# An antibody against a bacterial tRNA-binding domain

The surface this antibody covers consists mostly of loops, with short stretches of strand and a little helix, and mixes hydrophobic side chains with charged ones. It belongs to the tRNA-binding domain of the phenylalanine-tRNA ligase beta subunit from Burkholderia pseudomallei.

Target sequence: APPTEKIVVGRVLEVVKHPDADKLNVCQVDAGTGATLQIVCGAPNVAPGIKVPVALVGAKLPPAEEGGAPFAIKLSKLRGVESQGMLCSARELKLSEDHSGLMILPEGTPVGQDIR

Starting antibody Fv: VH: EVQLVESGGGLVQPGGSLRLSCAASGFTSYGHNDNWVRQAPGKGLEWVGEILHIYLSNTTHYAESVKGRFTISRDDSKNSLYLQMNSLKTEDTAVYYCAREAQLEDDDGLVASPFDPWGQGTTVTVSS VL: DIVMTQTPLSLSVTPGQPASISCKSSQSFLSKDKAKYINWVLQKPGQSPQRLIYEVSKRASGVPDRFSGSGSGTDFTLKISRVEAEDVGVYYCMQLLSPPTFGQGTKLEIK

All structures and binding effects described here are computed, and none is measured. Numbering runs sequentially along each chain rather than following an antibody scheme. Binder residues are marked heavy or light, and all others belong to the target.

Initially, heavy Y55 in CDR-H2 rests against F71 and M86, and heavy L56 against L24, V40 and L78. Heavy E50 forms a salt bridge with R79.

## 1. Heavy position 54

The first mutation is I to R at heavy position 54, a CDR-H2 site with no lasting target contact. The likely effect is that binding gets slightly stronger. The arginine forms a salt bridge with E92, lies against F71 and hydrogen-bonds to the P62 backbone, so its length and charge probably reach partners that isoleucine misses. This variant becomes the current lead.

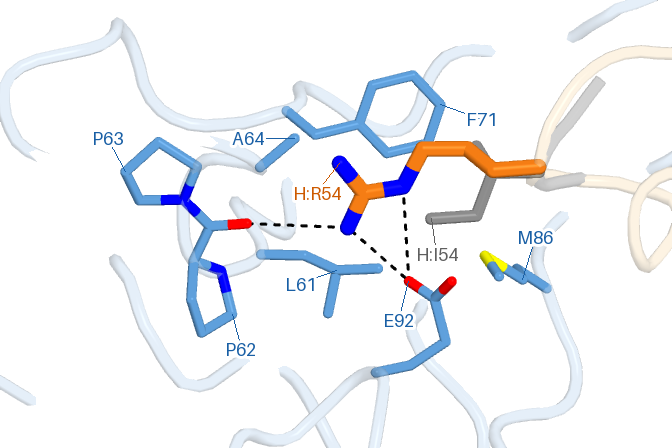
I to R at heavy position 54 is shown near P62, F71 and E92, with the old side chain gray, the new one orange and target residues blue. Dashes in these pictures mark polar contacts in a single prediction; the discussion ignores those that don't recur across predictions.

## 2. Light position 98

S to D at light position 98 replaces a CDR-L3 serine that only grazes D20. If it is applied, binding is predicted to go down slightly. The aspartate meets A21, hydrogen-bonds to the D22 backbone and pairs with R79, but heavy-chain contacts with K23 and L24 disappear. Those losses may outweigh the new salt bridge, and the mutation is dropped.

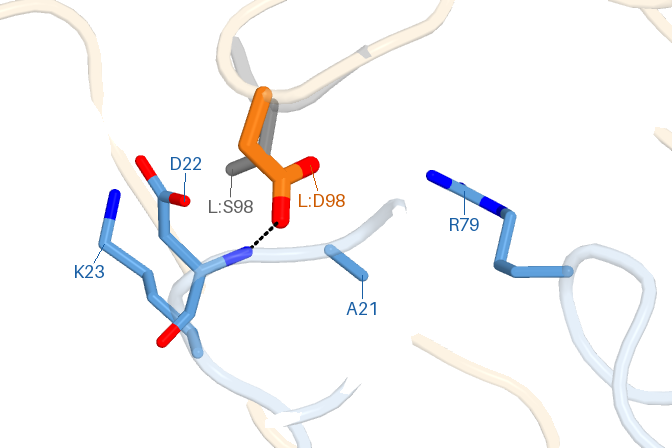
S to D at light position 98 is overlaid near A21, D22, K23 and R79.

## 3. Heavy positions 30 and 110

This variant combines Y to S at heavy position 30 (CDR-H1) with L to V at heavy position 110 (CDR-H3). Both old residues touch K74, and the leucine also meets S76 and shares a backbone hydrogen bond with L75. In the model, the pair leaves the binder about as sticky toward the target as before. The serine only brushes F71 and the valine has no stable partner, though new contacts from heavy H53 and heavy Y55 may compensate. Neither mutation is kept.

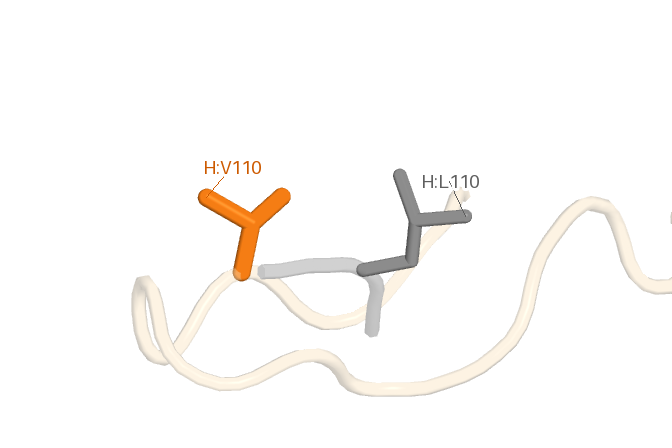
L to V at heavy position 110 is overlaid, with no target residue close enough to draw.

## 4. Heavy positions 30 and 111

Y to S at heavy position 30 again removes the ring touching K74, now alongside V to T at heavy position 111, an unengaged CDR-H3 site. The likely effect is that binding gets neither stronger nor weaker. The serine finds no partner, while the threonine touches L78 and hydrogen-bonds to the K77 backbone. These gains may offset losses around K74. The current lead stands.

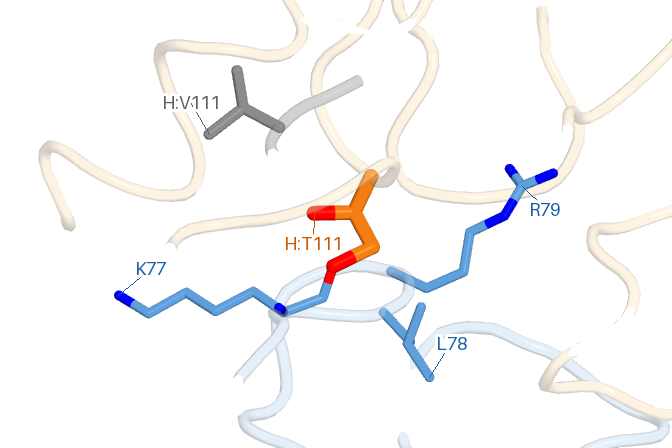
V to T at heavy position 111 is overlaid near K77, L78 and R79.

## 5. Heavy position 30

Here Y to S at heavy position 30 comes alone, isolating the tyrosine that leans on K74. If it is applied, binding is expected to go down slightly. The serine scarcely reaches F71, and heavy R54 loses its salt bridge with E92. The ring seems to make a modest contribution, which the accompanying mutations may mask in the previous two variants. Tyrosine stays.

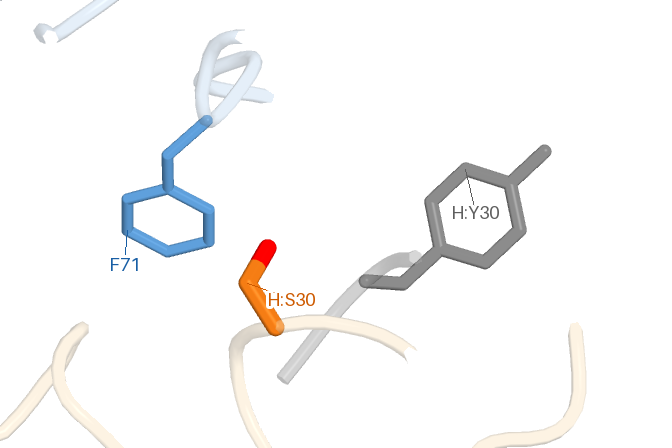
Y to S at heavy position 30 is overlaid beside F71.

## 6. Heavy positions 55 and 57

Y to M at heavy position 55 accompanies S to W at heavy position 57, both in CDR-H2. The tyrosine touches F71, I73 and L78 and hydrogen-bonds to the K74 backbone, while the serine touches G42. As modelled, the pair renders the binder slightly stickier.

Methionine retains the hydrophobic contacts and adds M86. Tryptophan spreads across G42, A43, C88, S89, H99, G101 and L102 and hydrogen-bonds to the L87 backbone. Burying more surface plausibly helps, although this comparison cannot separate the mutations. Both join the current lead.

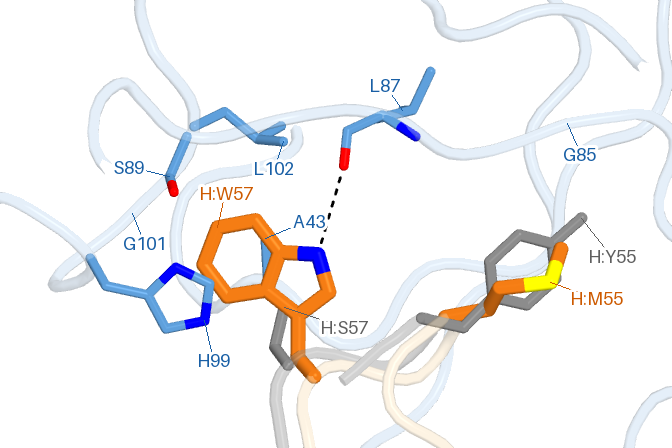
Y to M at heavy position 55 and S to W at heavy position 57 appear with A43, L87, S89, H99 and L102.

## 7. Heavy position 54

R to W at heavy position 54 replaces the arginine engaging P62, F71 and E92. The likely effect is that binding gets weaker. The binder shifts on the target, placing this tryptophan against L24, V40, K77, L78 and S83, while heavy M55 leaves F71 and I73. The bulky ring may fit poorly in the original arrangement, and arginine is retained.

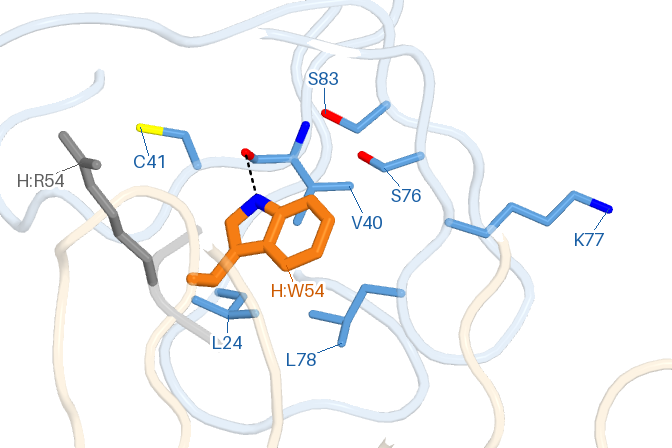
R to W at heavy position 54 is overlaid near L24, V40, K77, L78 and S83.

## 8. Heavy positions 57 and 110

W to S at heavy position 57 comes with L to I at heavy position 110. The tryptophan covers the patch around G42 and L102, while the leucine touches K74 and makes backbone hydrogen bonds with L75 and K77. If both are applied, predicted binding stays roughly flat. Serine touches only A43, and isoleucine meets S76. The isoleucine, or new hydrogen bonds from heavy Y30 to K74 and S76, may make up for the missing ring. The current lead is unchanged.

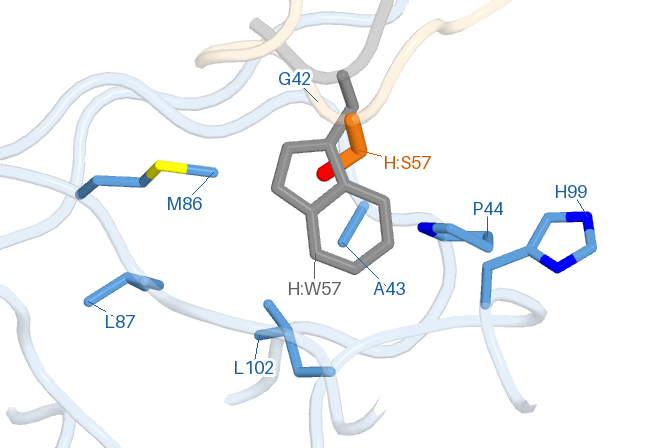
W to S at heavy position 57 appears with G42, A43, L87, H99 and L102.

## 9. Heavy positions 55 and 57

M to E at heavy position 55 changes the residue against F71, I73, L78 and M86, and W to H at heavy position 57 changes the ring spanning G42 and L102. In the model, the binder is no more or less sticky. Glutamate keeps most of that packing and hydrogen-bonds to S76, while histidine touches A43 and hydrogen-bonds to E92. Polar bonds may substitute for buried surface here. Neither mutation is carried forward.

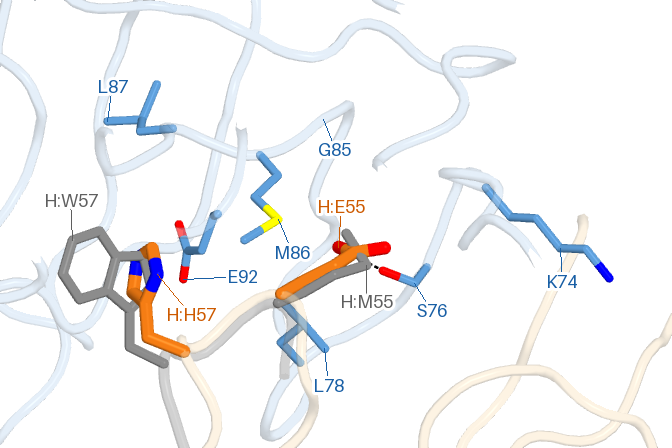
M to E at heavy position 55 and W to H at heavy position 57 appear with S76, L78, M86 and E92.

## 10. Heavy positions 54 and 101

R to V at heavy position 54 replaces the partner of P62, F71 and E92, while E to Y at heavy position 101 alters a CDR-H3 residue without persistent contacts. The likely effect is little change in binding. Valine keeps only F71, and tyrosine hydrogen-bonds to R79. The effects may cancel or both be small, and the current lead remains.

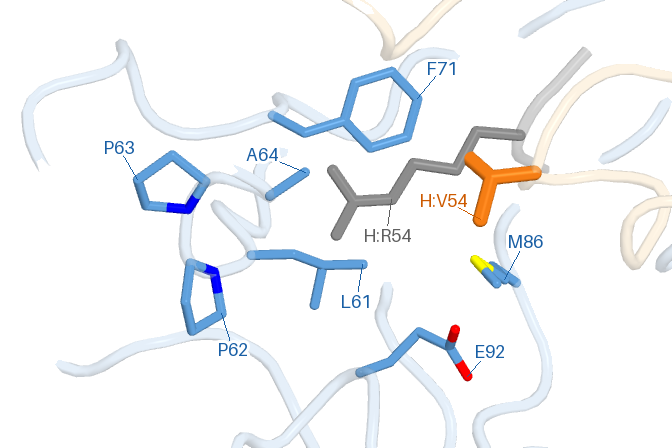
R to V at heavy position 54 appears with P62, F71 and E92.

## 11. Heavy position 54

R to I at heavy position 54 puts the starting residue back where arginine contacts P62, F71 and E92. If it is applied, binding is expected to stay about flat. Isoleucine now touches F71, and heavy Y30 picks up a hydrogen bond to the P62 backbone. Arginine's small advantage therefore seems to depend on its neighbours, though it remains in the current lead.

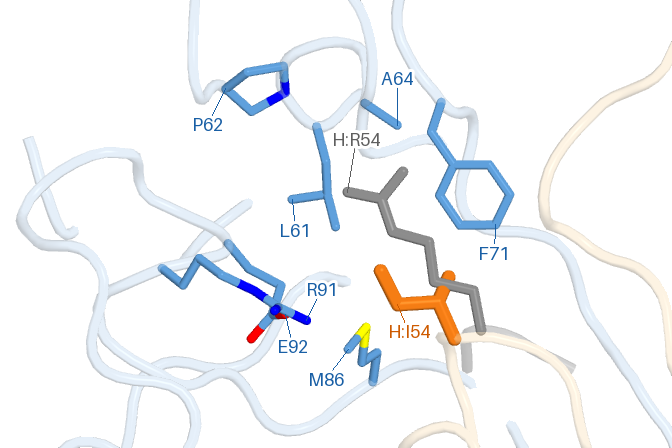
R to I at heavy position 54 appears with P62, A64, F71 and E92.

## 12. Heavy position 54 and light position 97

R to V at heavy position 54 is now paired with L to Y at light position 97 in CDR-L3. The arginine engages P62, F71 and E92, and the leucine lies against D20 and R79. As modelled, the pair renders the binder far less sticky. Valine touches H99, while tyrosine hydrogen-bonds to D20 and meets G80 but leaves R79. Since valine is tolerated in variant 10, suspicion falls on the tyrosine or the combination. Both mutations are discarded.

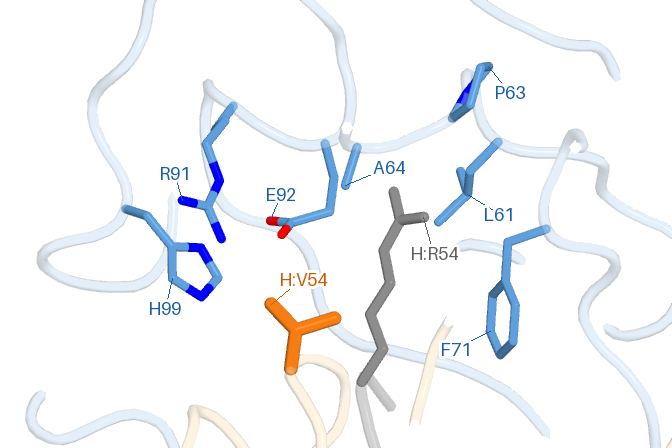
R to V at heavy position 54 appears with F71, E92 and H99.

## 13. Heavy positions 55 and 110

M to A at heavy position 55 accompanies L to I at heavy position 110. The methionine touches F71, I73, L78 and M86, and the leucine engages K74 and the L75 and K77 backbones. The likely effect is that binding gets stronger. Alanine keeps F71 and M86, and isoleucine rests on L75 and S76. These sparser contacts do not explain the gain, and neither mutation is tested alone. Both enter the current lead.

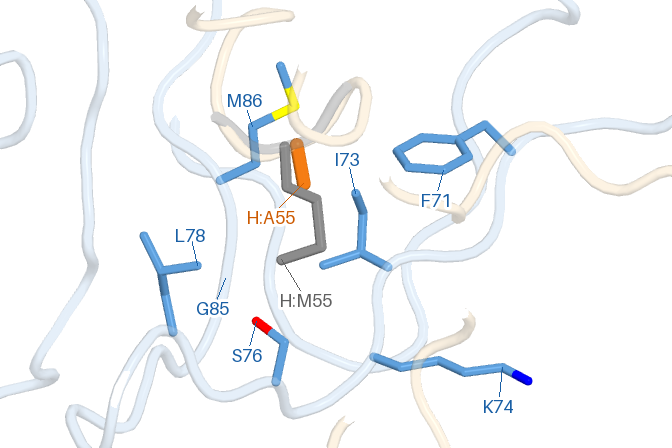
M to A at heavy position 55 appears with F71, I73, L78 and M86.

## 14. Heavy position 57 and light position 31

W to S at heavy position 57 removes the ring covering G42, L102 and their neighbours, while S to T at light position 31 alters a CDR-L1 residue with no regular partner. If both are applied, predicted binding goes down sharply. Serine reaches only G42 and A43, and threonine stays unengaged. Lost tryptophan packing is a plausible cause, but variant 8 tolerates that loss, so alanine at heavy position 55 or the light-chain mutation probably matters too. Neither mutation is adopted.

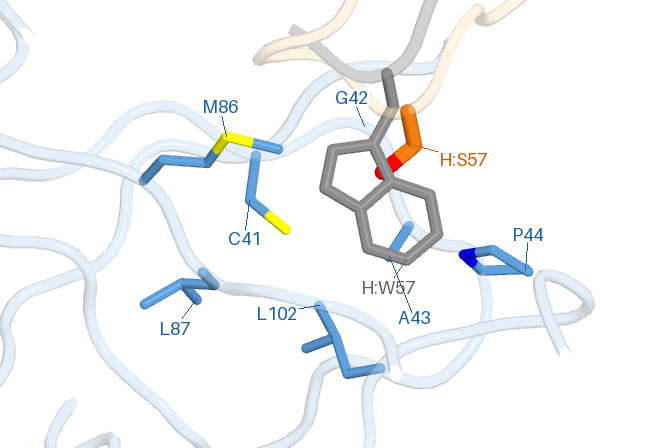
W to S at heavy position 57 appears with G42, A43, M86, L87 and L102.

## What the target wants from a binder

Variant 13 is the best overall and is predicted to bind far better than the start, with moderate confidence in its modelled interface. It carries heavy R54, heavy A55, heavy W57 and heavy I110.

Final sequence: VH: EVQLVESGGGLVQPGGSLRLSCAASGFTSYGHNDNWVRQAPGKGLEWVGEILHRALWNTTHYAESVKGRFTISRDDSKNSLYLQMNSLKTEDTAVYYCAREAQLEDDDGIVASPFDPWGQGTTVTVSS VL: DIVMTQTPLSLSVTPGQPASISCKSSQSFLSKDKAKYINWVLQKPGQSPQRLIYEVSKRASGVPDRFSGSGSGTDFTLKISRVEAEDVGVYYCMQLLSPPTFGQGTKLEIK

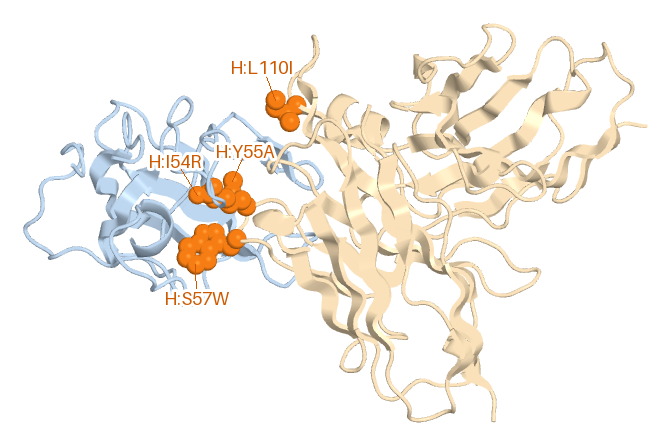
The whole final complex shows the target in pale blue and the binder in pale orange, with side chains that differ from the start as orange spheres.

The predictions favor an interface centred on CDR-H2. Heavy L52 and heavy L56 cover the hydrophobic patch of L24, V40 and L78, and heavy E50 pairs with R79. Arginine at heavy position 54 complements E92, although isoleucine can serve. The preferred combination puts a small side chain at heavy position 55 against F71 and M86, a broad aromatic ring at heavy position 57, and isoleucine at heavy position 110 beside L75 and S76.

Around that core, the predictions favor keeping heavy Y30, light L97 and light S98. They argue against tryptophan at heavy position 54 and, mildly, aspartate at light position 98. The pairings they disfavor most are heavy V54 with light Y97, and heavy S57 with light T31 when heavy position 55 is alanine.